# Side-chain changes in a minibinder against ureidoglycolate hydrolase

An arginine flanked by hydrophobic residues marks a surface loop of the target, ureidoglycolate hydrolase from Bacillota. A 73-residue minibinder is modelled against this loop and a nearby helix and strand. All structures and binding outcomes described here are computed rather than measured.

Target sequence: MVQIKPEELTTESFAPYGRVLEVPDHACTKQGAGWVCWSPVDFMLPDAPVGVGIVRCGQAPQITALERHVSREELLWTTTRDVVMAVDLPVRLGDALARPNIETTRVFRIKAGQAVIIARGAWHSPAFAVQGETEYFFLVEQKADLVDQDAQPWIDFAGGETLEIG

Starting binder: MTDTANFEIDVRKNDDGGYDVTVRVKSTGKVYRLVFRPDNSATFLYDDDTADISAEEFLDIFEDSLEAVKAAR

Here is the predicted structure of the unmutated complex.
Amino acid sequence: MVQIKPEELTTESFAPYGRVLEVPDHACTKQGAGWVCWSPVDFMLPDAPVGVGIVRCGQAPQITALERHVSREELLWTTTRDVVMAVDLPVRLGDALARPNIETTRVFRIKAGQAVIIARGAWHSPAFAVQGETEYFFLVEQKADLVDQDAQPWIDFAGGETLEIG
Amino acid sequence: MTDTANFEIDVRKNDDGGYDVTVRVKSTGKVYRLVFRPDNSATFLYDDDTADISAEEFLDIFEDSLEAVKAAR
Repeated sequence: MVQIKPEELTTESFAPYGRVLEVPDHACTKQGAGWVCWSPVDFMLPDAPVGVGIVRCGQAPQITALERHVSREELLWTTTRDVVMAVDLPVRLGDALARPNIETTRVFRIKAGQAVIIARGAWHSPAFAVQGETEYFFLVEQKADLVDQDAQPWIDFAGGETLEIG
Repeated sequence: MTDTANFEIDVRKNDDGGYDVTVRVKSTGKVYRLVFRPDNSATFLYDDDTADISAEEFLDIFEDSLEAVKAAR
């Protein structure tokens, strides 16, 4: 059993695993009466239809496996409560036998109202509520690849470890 | 051009206000590419030759590249 305490989510701390979408402190790209906009935020998807998913989650169970998507990024955004999510590095993308490695796995706390983009090939758990229940949304490619993705959704840690968040 | 113990790192400002980074591993000659954004977030660009990067090498390259980008500002 490996216990990992959640870290505070910052652009720099999360950078090996993906991006944090924050209101920038630099000049906006567009604005009008009553609004300002920073765009575009680039986001890597295959040239394919996209879908939006919804997860309702409670508190984290013990985690034995992570998943990843080697052809695309994943956008995730929270709603009313903070969540925690385990992530591991986007390495060995061409290796079908690759497994997540507990020694480079980190856990981040994603606050209510935040969004992240999980890097192409980064391993990740579901997100789980810090307390109680909440919902979060995610955006992924929606096509035949979803069937293939489900065929290998959860791969055990290389050492057979169990992760406890907290 | 930044020269660390293990890498030669070329940092070039791109049209989007960030940096294109090319990293050459001195011992093997392998080349990796990253794109950094103004907020220091990054995308690691994989191809057939680089997709099998180890976790240790990924972190070393990422860390040295980030420091080179910060120095280039």

The arginine is the target's Arg92, in the loop from Leu89 to Asp95. A binder loop runs alongside it, while the binder's helix reaches across target Leu89, Pro16, Ala15 and Glu12, and its strands meet target Arg19. Each trial is compared with the reference, the best design so far.

## 1. A42T

With A42T, the binder is predicted to hold the target much as before, so the change is dropped. Ala42, on the binder's fourth strand, only grazes target Ala15. Threonine also brushes target Arg19, but neither contact amounts to real packing.

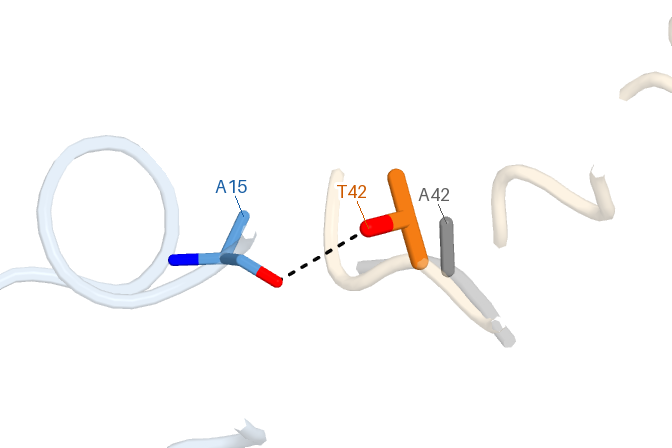
A42T, with the old side chain in gray, the new in orange and target Ala15 in blue. Dashes in these pictures mark polar contacts in a single prediction; the text follows the consensus of the predictions, so the two can differ.

## 2. A51H

Carrying A51H, the binder is expected to attach with about equal firmness, and alanine stays. In the binder's loop, Ala51 forms backbone hydrogen bonds with target Arg92 and Leu93. Histidine keeps the Arg92 bond and trades the other for packing against Leu93 and Gly94, perhaps an even exchange.

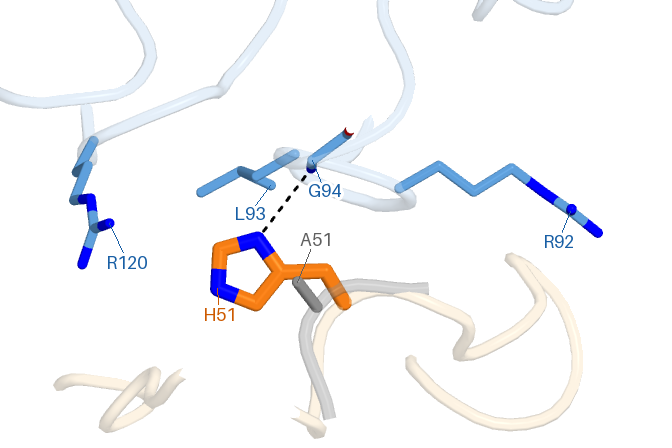
A51H beside target Arg92, Leu93, Gly94 and Arg120.

## 3. Y46V

The prediction for Y46V, in short, is worse binding, and the reference stands. Tyr46, in the binder's loop, hydrogen-bonds to the backbone of target Pro90 and rests against Leu93. The valine variant cannot be placed reliably on the target, so it is only an inference that the shorter side chain fails to reach.

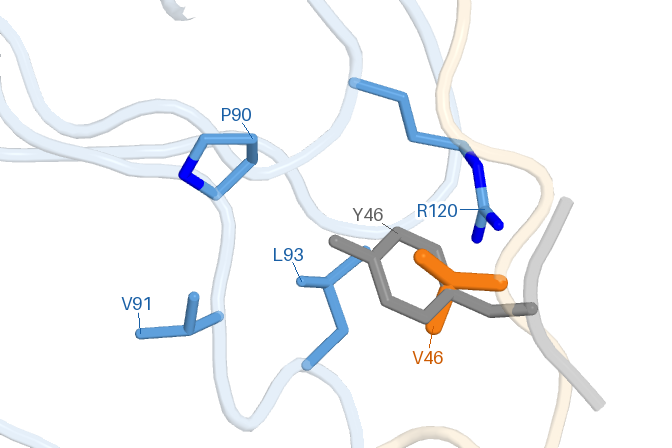
Y46V beside target Pro90, Val91, Leu93 and Arg120.

## 4. I53T

The computed binding outlook for I53T is negative, so isoleucine is retained. Ile53, also in the binder's loop, lies against target Val91. No dependable bound arrangement emerges with threonine, whose smaller, more polar side chain plausibly makes a poor partner for valine.

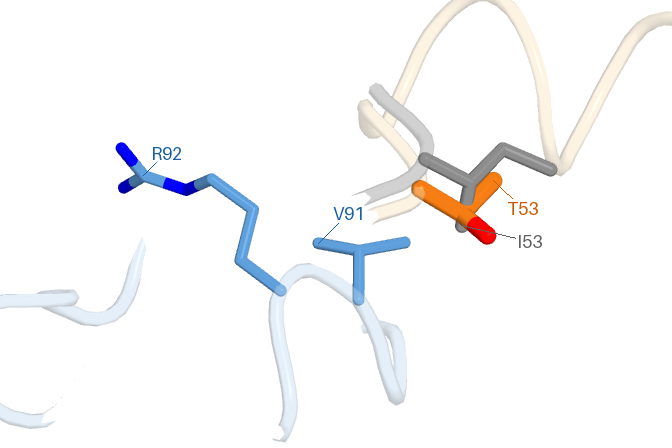
I53T beside target Val91 and Arg92.

## 5. F58Y

By the model's reckoning, the F58Y variant is a stronger binder than the reference, which it replaces. Phe58, on the binder's helix, nestles among target Pro16, Leu89, Pro90 and Val91. Tyrosine preserves this packing and adds a hydrogen bond to the backbone of Pro16. The gain probably comes from its hydroxyl finding a polar partner at the edge of a hydrophobic patch.

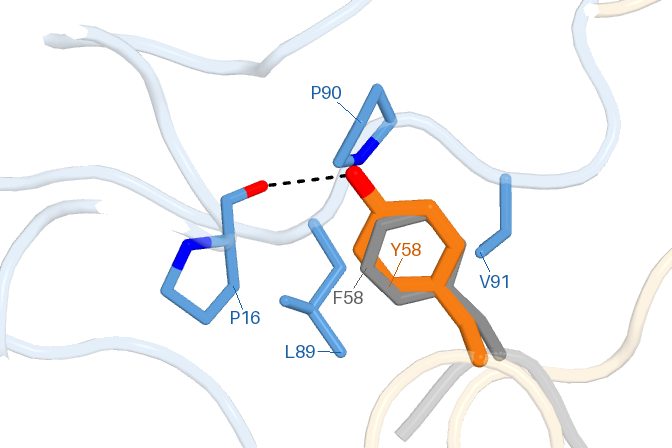
F58Y among target Pro16, Leu89, Pro90 and Val91.

## 6. A68V

A68V against the reference is a tie in predicted binding, and the change is set aside. Neither alanine nor valine at this position of the binder's helix makes lasting contact with the target, so the extra bulk presumably has nothing to engage.

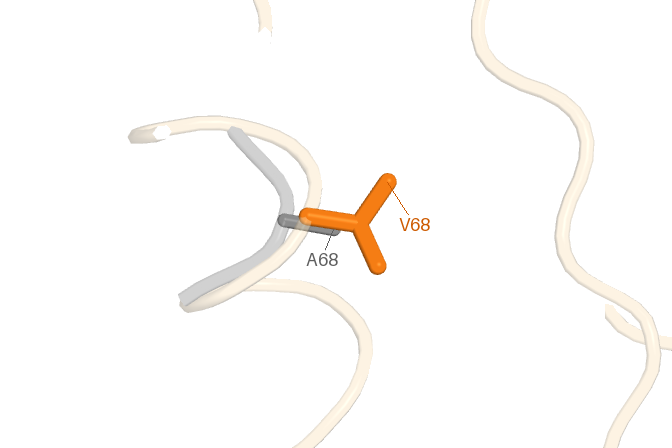
A68V, with no target residue close enough to be drawn.

## 7. Y46F

With Y46F, the modelled binder may well bind just as before, so tyrosine remains. Removing the hydroxyl forfeits the hydrogen bond to target Pro90, but phenylalanine packs against Pro90 and Leu93, and its backbone hydrogen-bonds to target Arg120. Given the setback with valine, the aromatic ring seems to matter more here than the hydroxyl.

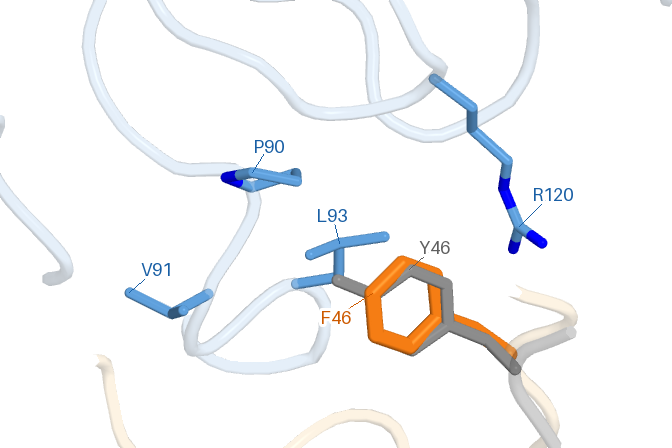
Y46F beside target Pro90, Val91, Leu93 and Arg120.

## 8. L66T

Carrying L66T, the binder is predicted to attach about as firmly, and the reference is unchanged. Leu66, on the binder's helix, only skims target Glu12 in the reference, as does threonine in the variant. Elsewhere, binder Pro38 gains contact with target His26, to no evident benefit.

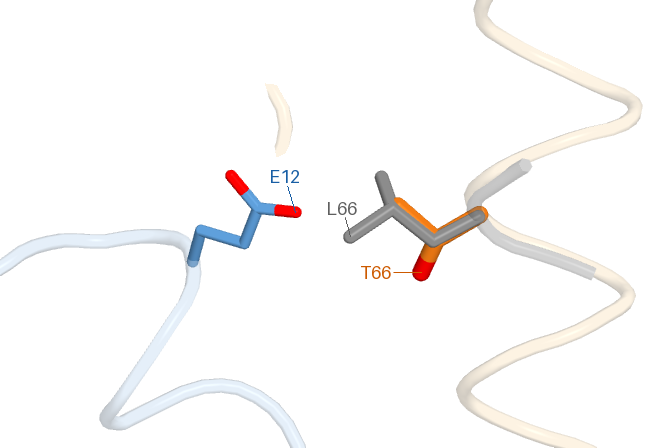
L66T beside target Glu12.

## 9. A42I

In brief, A42I is predicted to improve binding, and it is carried forward. Where binder Ala42 scarcely reaches target Ala15 and Arg19, isoleucine packs properly against Ala15. Since threonine made little difference, the gap appears to need a larger, more hydrophobic side chain.

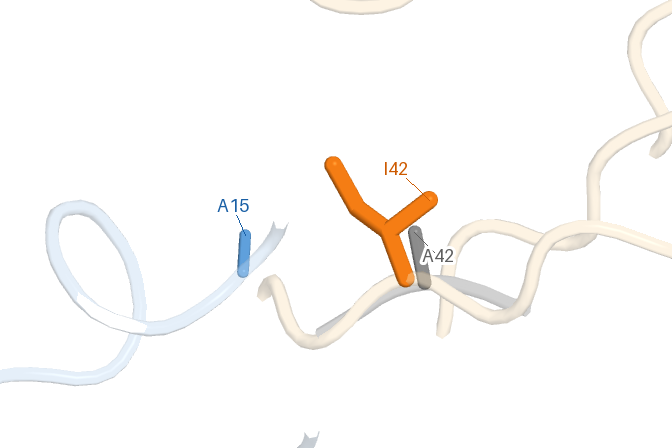
A42I beside target Ala15.

## 10. Y58M

The modelled binding outlook for Y58M is strongly negative, and tyrosine is kept. Methionine still lies against target Leu89, Pro90 and Val91, but loses both the packing and the hydrogen bond with Pro16. A flexible chain apparently cannot bridge the target's helix and loop as the rigid ring does.

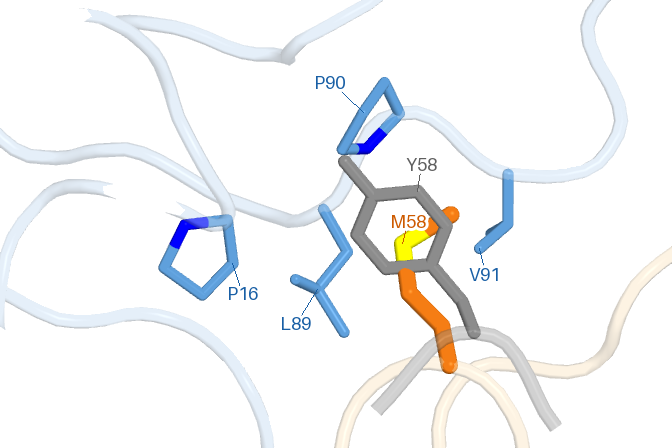
Y58M among target Pro16, Leu89, Pro90 and Val91.

## 11. R37E

The R37E variant is computed to be a weaker binder than the reference and is discarded. Arg37, on the binder's third strand, forms a salt bridge with target Asp42 and packs against target Arg19 despite their like charges. Glutamate might seem a natural partner for Arg19, yet it makes no persistent target contact. The lost salt bridge and packing probably outweigh any relief from repulsion.

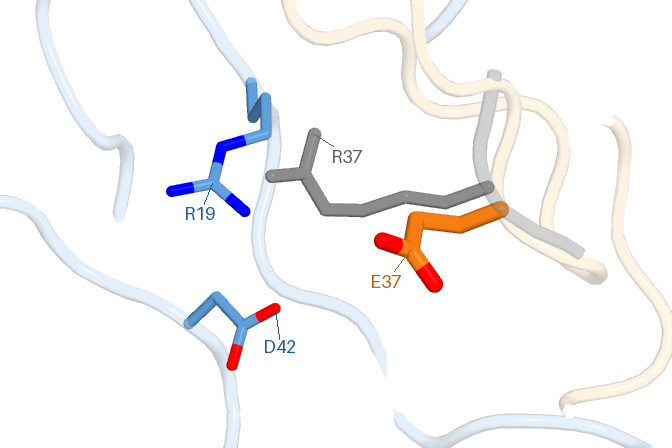
R37E near target Arg19 and Asp42.

## 12. G18S

Between G18S and the reference, the predicted advantage goes to the reference, so glycine stays. On the binder's second strand, neither residue holds a stable contact with the target, and the contacts do not explain the loss.

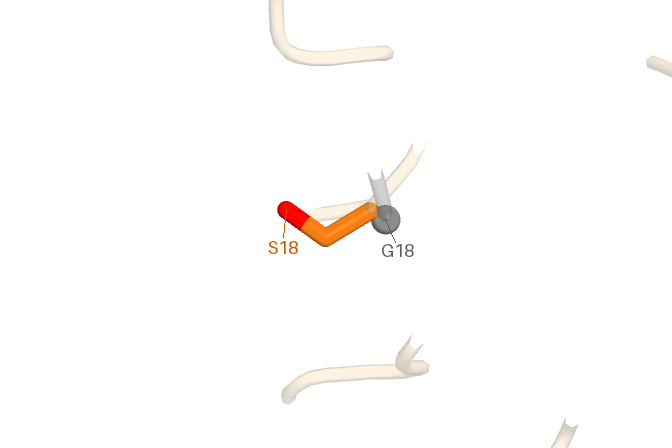
G18S, with no target residue near enough to appear.

## 13. S54E

With S54E, the binder is expected to bind more avidly, and the variant becomes the reference. Ser54, in the binder's loop just before the helix, makes only glancing contact with target Val91. Glutamate lies along target Arg92 and forms a salt bridge with it, suggesting that both length and negative charge are useful here.

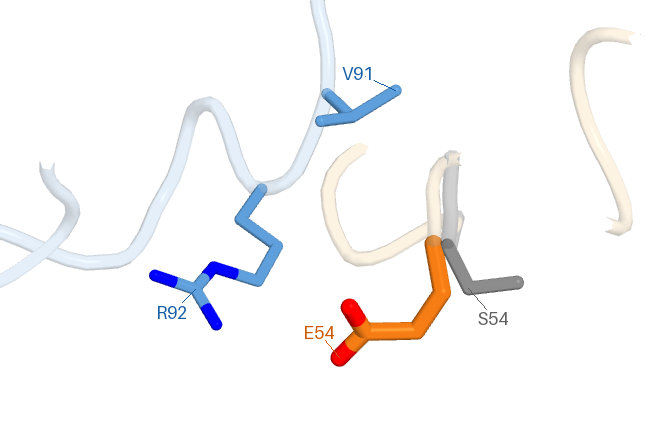
S54E beside target Val91 and Arg92.

## 14. S41L

Carrying S41L, the binder is predicted to attach far less firmly, and the change is rejected. Ser41, on the binder's fourth strand, sits against target Arg19. Leucine touches both Arg19 and Leu21, and binder Asn40 gains contact with target Thr11, but binder Arg37 loses its packing against Arg19. The bulkier residue may crowd this corner and displace a more valuable interaction.

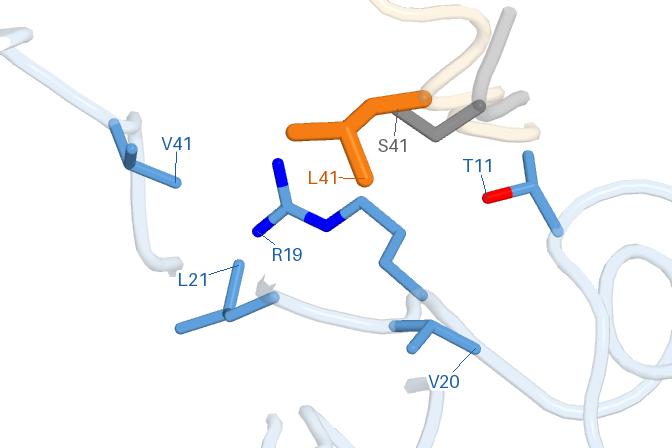
S41L near target Thr11, Arg19, Val20, Leu21 and Val41.

## 15. A51I and D52N

For A51I with D52N, the short prediction is better binding, and both are adopted. In the binder's loop, Ile51 retains alanine's backbone hydrogen bond with target Leu93 and adds packing against that residue. Binder Asp52 only grazes target Arg92, whereas asparagine packs against Arg92 and Gly94 and hydrogen-bonds to the backbones of Gly94 and Asp95. Its amide can donate hydrogen bonds, unlike a carboxylate, which may help. Neither change is tested alone, so the credit cannot be divided.

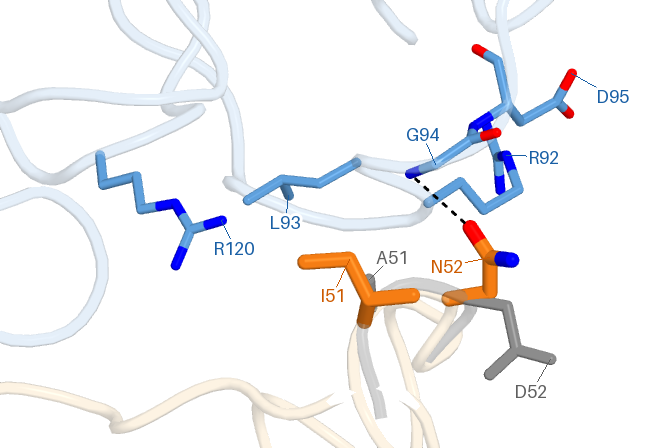
A51I and D52N beside target Arg92, Leu93, Gly94, Asp95 and Arg120.

## 16. R37D and P38H

The computed binding outlook for R37D with P38H is negative, and neither is kept. Aspartate loses the contacts that binder Arg37 makes with target Arg19 and Asp42. In the adjoining binder loop, histidine packs against target His26, which proline only brushes, and binder Asp39 gains a hydrogen bond to His26. The result echoes R37E and points to the missing arginine, although a cost from replacing proline cannot be excluded.

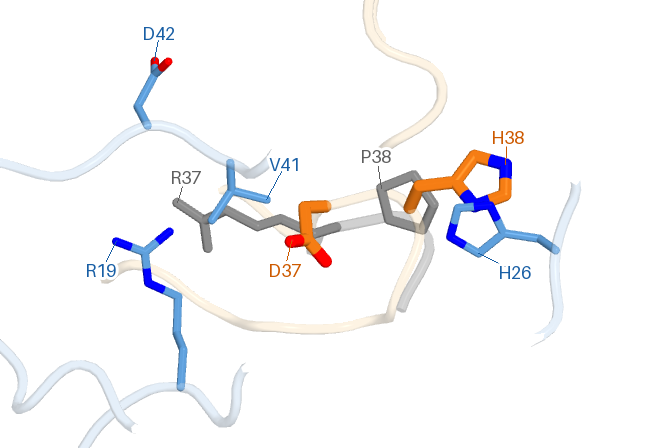
R37D and P38H near target Arg19, His26, Val41 and Asp42.

## The final design and what the target favors

The best design comes from trial 15 and carries A42I, A51I, D52N, S54E and F58Y. It is predicted to bind far better than the starting design, with a confidently modelled interface.

Final binder: MTDTANFEIDVRKNDDGGYDVTVRVKSTGKVYRLVFRPDNSITFLYDDDTINIEAEEYLDIFEDSLEAVKAAR

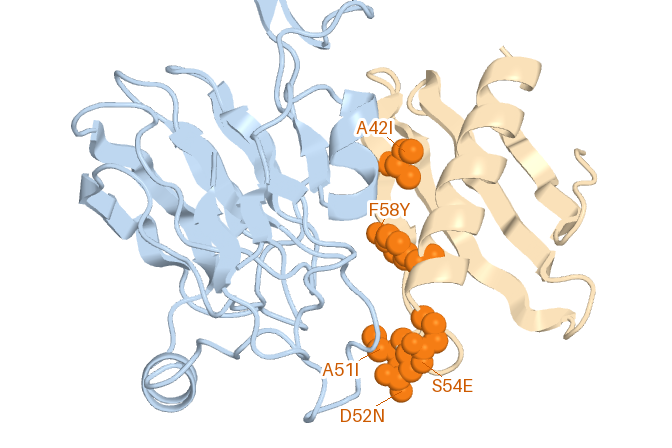
The final complex, with the target in pale blue, the binder in pale orange and side chains that differ from the start as orange spheres.

The predictions favor a binder that follows the target's Leu89 to Asp95 loop closely and links it to the nearby helix. Tyrosine at binder position 58 provides that link through packing and a hydrogen bond to target Pro16, with isoleucine at 42 covering target Ala15. Along the loop, they favor an aromatic ring at binder position 46, hydrophobic Ile53 against target Val91, the binder's Ile51 and Asn52 together, and glutamate at 54 facing target Arg92.

Near target Arg19 and Asp42, the preference is for arginine at binder position 37 and a small residue such as serine at 41. The predictions argue against an acid at binder position 37, leucine at 41, valine at 46, threonine at 53, methionine at 58 and, for reasons unexplained, serine in place of the binder's Gly18.